# Reading a minibinder's interface with a bacterial PIN domain

The surface we are looking at is mostly helical, with a little strand and loop running through it. It offers aromatic and aliphatic side chains, with some polar and charged ones among them. It belongs to a bacterial PIN domain-containing protein, and a 78-residue minibinder covers it with a helix, several strands and a loop.

Here is the target: MKVLLDTHTFLWWIAEDPLLSTGVRELLSDPQTEGFISLASVWEMAIKVSLGKLRVSAPLEKFVPEQLSLNNFQILSIDFRHISRLPSLPFHHRDLFDRLLVTQCLEENMPILSRDPVFGQYGTRQIW

And here is the starting binder: MYRLTLNIGGKKVKLEFEGIDDYRLRVTTDEHKYDVIYKDNIIRAYEDGKLKRKVKFKMKKYVKSLYLAIALHQVFEN

Modelled complex:
Amino acid sequence: MKVLLDTHTFLWWIAEDPLLSTGVRELLSDPQTEGFISLASVWEMAIKVSLGKLRVSAPLEKFVPEQLSLNNFQILSIDFRHISRLPSLPFHHRDLFDRLLVTQCLEENMPILSRDPVFGQYGTRQIW
Amino acid sequence: MYRLTLNIGGKKVKLEFEGIDDYRLRVTTDEHKYDVIYKDNIIRAYEDGKLKRKVKFKMKKYVKSLYLAIALHQVFEN
């Protein structure tokens, strides 16, 4: 099953954080699960690091490729098919990163592993 | 060239995306010109010719995809 992780889910998995739900932890432990990290989340992390709101164990340009390899996660690229869905999204909130993830979930027919209830408001398949 | 109209905070924003080459993307609105340029493992994001952000990025094959997120983020910040 192909699943998209939001930024918090990715970081909580890496840190073995108890905030990660048992259901998501079991799903990501299953070798049949194909986990994806959006480039939107990569840029979100870069912004948060630059603002001092996120601290990771290595420079981000090394941290991300390392964790993708260690966890066998794949990058979900952004293309114009995702961006072209932005105008049609209801304006439930302002966060561009979340809105980009929604467009990717809808276009790729992929559930998102996220605790944030906003994804359900957009009609995406949300798992927590 | 790709064109898109977004509603950002109640304001209609028209965007024109132009891939100048594999290493440069330009996005133009009525008010601003945004450039994202990759060279020597560094992404540089400009607004109206002024450098706004600089990020080390080593996964070269994803640069064109990341440009879209960066350019949109700059538009949303204004």

Every structure, and every gain or loss in binding, is a computed estimate rather than a measurement. Each variant is made from the best design so far, which I call the parent, and is compared with it.

## L6H

We change the binder by L6H, and what follows for predicted binding is a large impairment. In the parent, L6 on the first strand rests against the target's L86 and P87. Histidine is more polar and probably suits that nonpolar spot poorly, though the variant cannot be placed reliably on the target. We keep leucine.

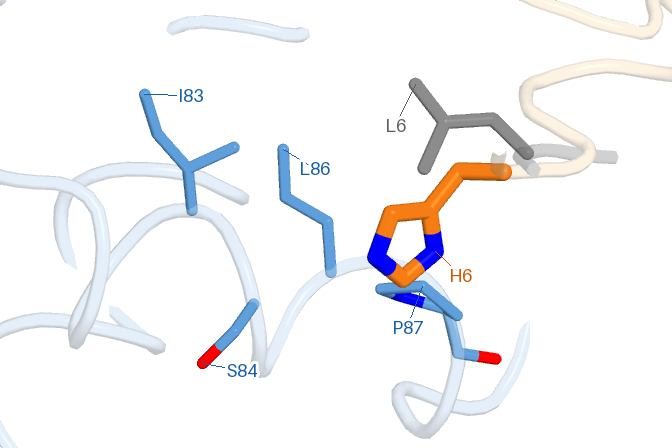
L6H beside target L86 and P87, with the old side chain gray, the new one orange and target residues blue. The close-ups each come from a single predicted structure, whose polar contacts are dashed; the description keeps to bonds found in a majority of the models.

## F17D

When F17D is modeled, the complex is greatly destabilized. The binder's F17, on the second strand, lies against target F80. Aspartate puts a charge where that ring was, a likely reason why no convincing complex emerges. The parent stands.

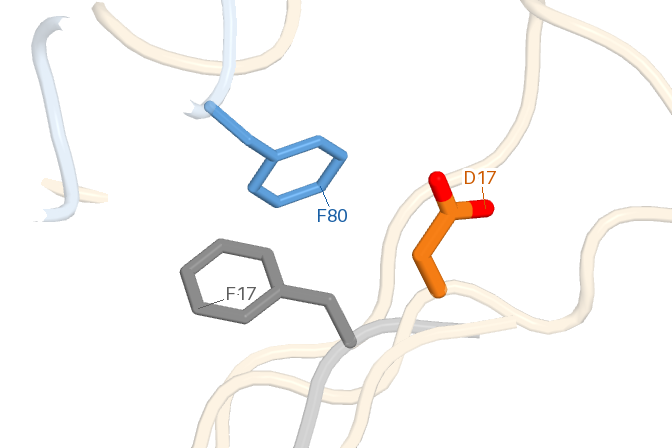
F17D next to target F80.

## K56S/A69S/I70L

In the K56S/A69S/I70L variant, predicted recognition of the target is far poorer than in the parent. The parent's K56 meets target E61, its I70 meets W43, and its A69 just grazes W43, I78, L96 and L100. A serine hydroxyl may be unwelcome in such oily surroundings, but with simultaneous mutations and an uncertain structure we cannot assign blame. None is kept.

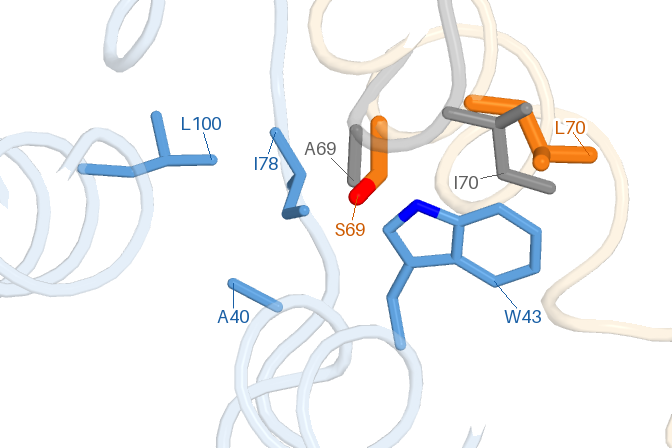
A69S and I70L among target A40, W43, I78 and L100.

## H73V

Now we evaluate H73V. This binder is expected to bind much more weakly than the parent. On the binder's helix, H73 hydrogen-bonds to target W43 and nestles against W43, I47 and F97. Valine is shorter and its side chain cannot make that bond, which may be why the variant finds no dependable fit. Histidine stays.

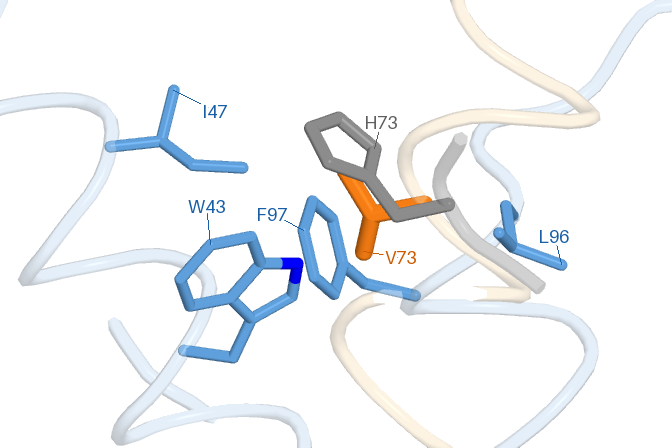
H73V with target W43, I47, L96 and F97.

## N7Q/L66I/F76D

For N7Q/L66I/F76D, the computed verdict is a severely impaired binder. In the parent, N7 only brushes target F91, while the helix sets L66 against target L39 and F76 against L96. Aspartate beside a leucine is a plausible culprit, but it is not tested alone, and the new contacts are uncertain. We set this variant aside.

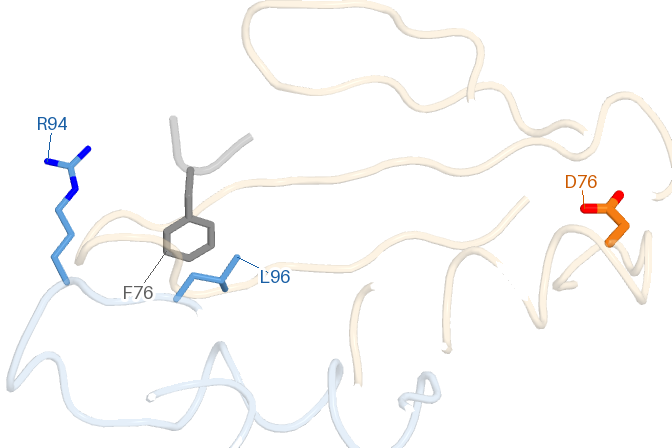
F76D near target R94 and L96.

## F57E

Changing the binder by F57E brings a large predicted loss of binding. The binder's F57, in a loop, hardly reaches target V42, and the variant has no trustworthy placement, so contacts explain little here. Perhaps the ring supports the binder's own fold. We keep phenylalanine.

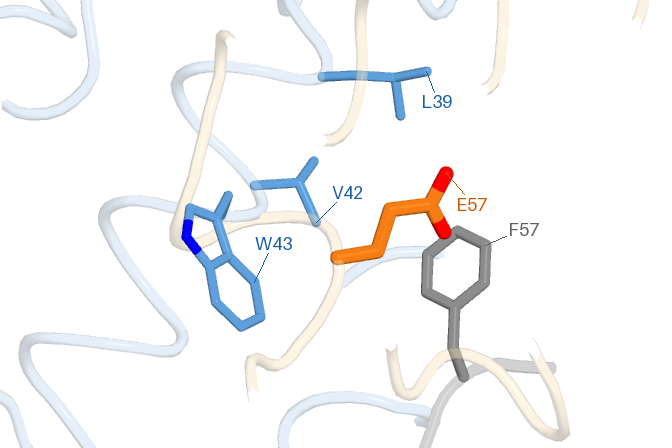
F57E with target L39, V42 and W43.

## F17Y

When we model F17Y, the complex is strongly destabilized. Tyrosine retains the ring that meets target F80 and adds only a hydroxyl, yet the binder no longer docks convincingly. I infer that this site has little tolerance for extra length or polarity. The parent is unchanged.

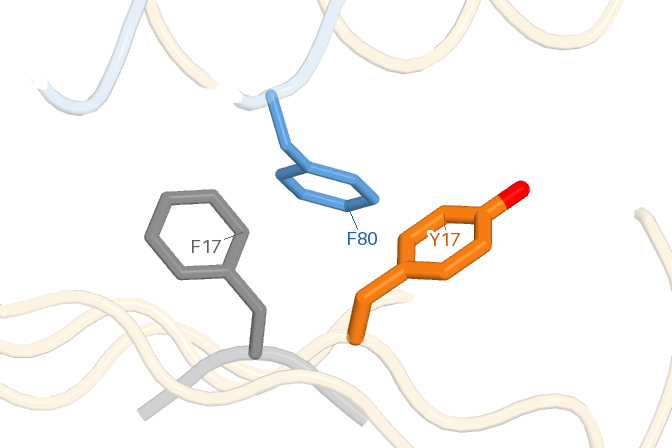
F17Y beside target F80.

## Y2D

In the Y2D variant, computed recognition is much poorer than in the parent. The binder's Y2, on the first strand, leans on target F80, whereas aspartate holds no lasting contact.

Elsewhere, binder F17, K56 and M59 let go of target F80, E61 and P65, respectively. Binder I43 picks up target W43, and binder V55 and F57 reach target A46. This suggests that the binder shifts without its tyrosine, and that the new contacts do not compensate. We keep Y2.

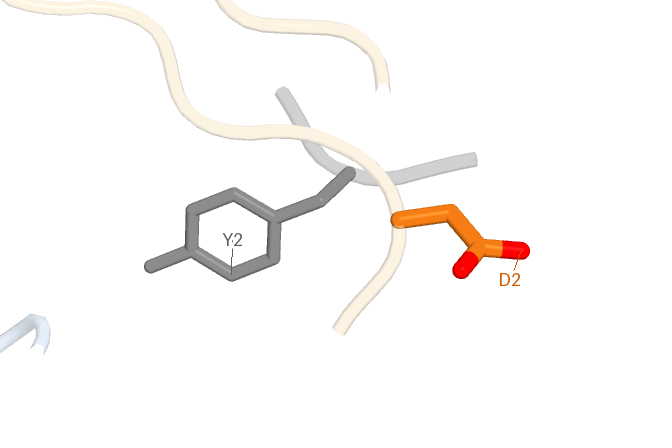
Y2D, with no target residue near enough to be drawn.

## F76Y

Next we evaluate F76Y. This binder is predicted to bind more strongly than the parent. Either ring, near the end of the binder's helix, sits against target L96, and elsewhere binder L68 loses touch with target I78. Those contacts do not explain the gain, though a hydroxyl might suit a partly exposed position. F76Y becomes the parent.

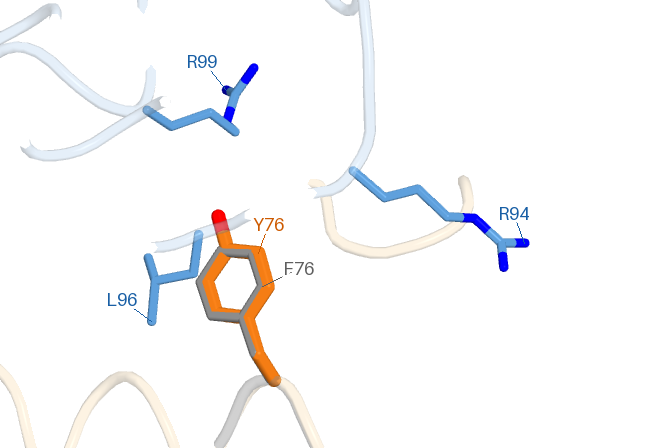
F76Y with target R94, L96 and R99.

## L4Y/G19P/D21S

For L4Y/G19P/D21S, the predicted verdict is an improved binder. On the first strand, L4 touches target I83 and P87. Tyrosine keeps both, extends to F80 and S84, and hydrogen-bonds to S84. On the second strand, P19 meets target F80 where glycine had no stable partner, while position 21 makes no steady contact either way.

Around target I83, binder F17 gains contact as L68 and L72 lose it, and L68 regains target I78. Fuller coverage around target F80 plausibly helps, but no single mutation can take the credit. All three join F76Y in the new parent.

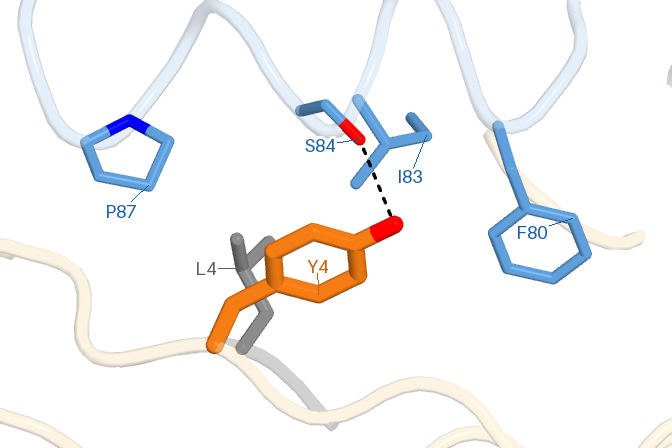
L4Y with target F80, I83, S84 and P87.

## F17V/I70L/Y76R

We change this parent by F17V/I70L/Y76R, and predicted binding is heavily impaired. The parent's F17 touches target F80 and I83, its I70 touches W43, and its Y76 touches L96. Giving up aromatic rings at separate sites may be why no clear complex forms, although I70L could contribute too. The parent stays.

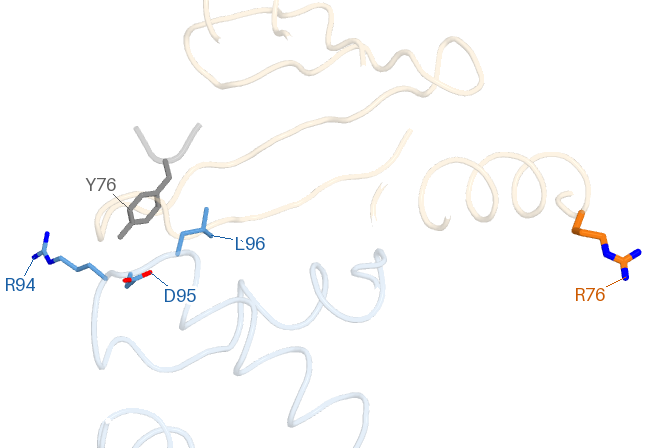
Y76R near target R94, D95 and L96.

## K58T/M59Q/Y62L

With K58T/M59Q/Y62L modeled, the complex is far less stable. The parent's loop lays K58 against target E61 and M59 against P65, and its helix lays Y62 against L39 and I75. The replacements are shorter or more polar and may cover this patch less well, but their positions are uncertain and their effects inseparable. None goes forward.

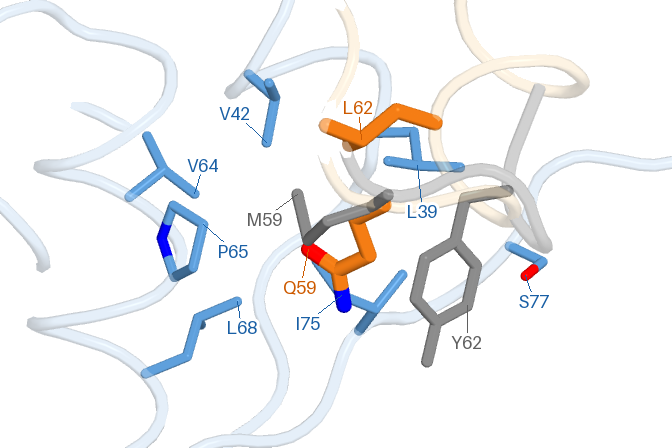
Y62L and M59Q with target L39, P65, I75 and their neighbors.

## F17I

In the F17I variant, expected recognition falls far below the parent's. Isoleucine is hydrophobic, like the phenylalanine that meets target F80 and I83, yet it yields no reliable docking. Taken with aspartate and tyrosine, this suggests that the site needs phenylalanine's particular shape as well as its nonpolar character. F17 remains.

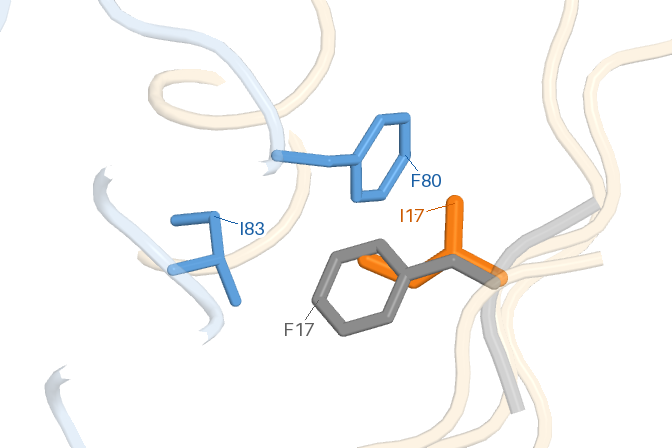
F17I beside target F80 and I83.

## Y2E/L66M/Y76F

We evaluate Y2E/L66M/Y76F, and this binder is computed to bind far more weakly than the parent. The mutations alter the partners of target F80, L39 and L96, respectively, and the new arrangement is unresolved. Y2E echoes the acidic Y2D, and Y76F undoes an earlier gain, so both are suspects, while L66M's share is unknown. We keep the parent.

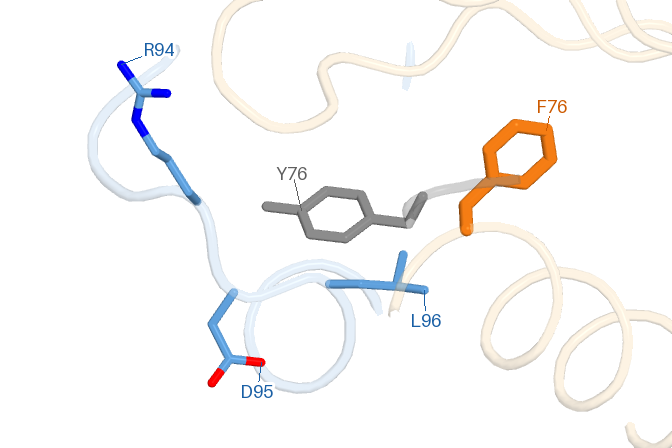
Y76F with target R94, D95 and L96.

## K56H

For K56H, the modeled verdict is a badly impaired binder. K56, on the binder's sixth strand, lies along target E61. Histidine is shorter and mostly uncharged, so it may forfeit both reach and electrostatic attraction, though we have no dependable structure to check. Lysine stays.

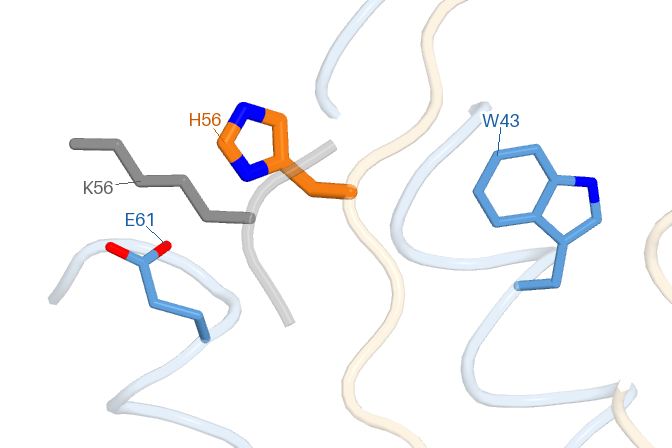
K56H near target W43 and E61.

## Y76H

We change the binder by Y76H, and a large predicted impairment follows. Histidine still touches target L96 and adds a hydrogen bond to the backbone of target R94. Meanwhile, binder L68 regains target I83, and binder K56 loses target E61. These changes do not readily explain so large a drop, but notice that a new hydrogen bond is no guarantee of a better design. We keep tyrosine.

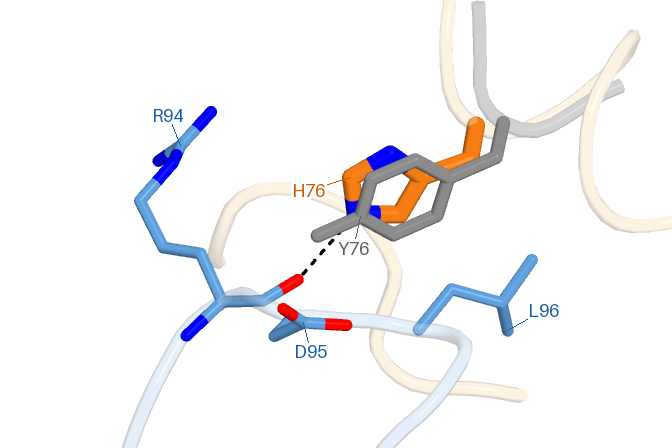
Y76H with target R94, D95 and L96.

## L4Y/G19P/D21S/F76Y

The best design overall carries L4Y/G19P/D21S/F76Y. It ranks far above the starting binder, and its interface is predicted with confidence.

Here is its sequence: MYRYTLNIGGKKVKLEFEPISDYRLRVTTDEHKYDVIYKDNIIRAYEDGKLKRKVKFKMKKYVKSLYLAIALHQVYEN

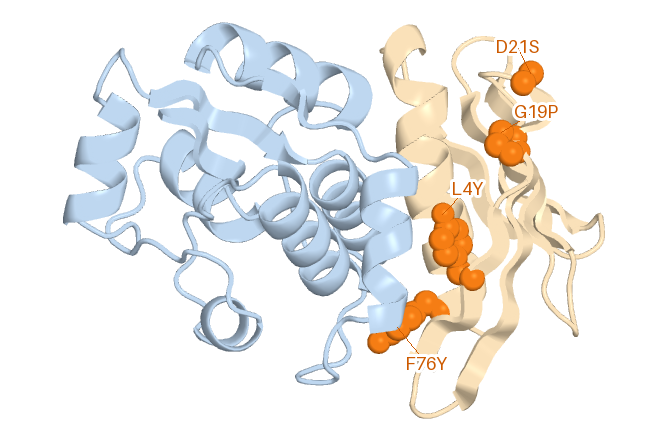
The whole final complex, with the target pale blue, the binder pale orange and the side chains of L4Y/G19P/D21S/F76Y as orange spheres.

So what does this target want? Around its F80, I83 and P87, the predictions favor rings and nonpolar side chains on the binder's strands: Y2, L6 and specifically phenylalanine at 17. Y4 and P19 add coverage there, favored as a set with S21.

On the binder's helix, they favor H73, hydrogen-bonded to target W43, and tyrosine at 76 against target L96. Binder Y62, L66 and I70 also line the interface, though none is tested alone. Just before the helix, they favor lysine at 56, facing target E61, and phenylalanine at 57.

The predictions argue against putting acids in place of these aromatic residues, and against assuming that a similar side chain will do: one added hydroxyl is favored at binder position 76 and strongly disfavored at 17.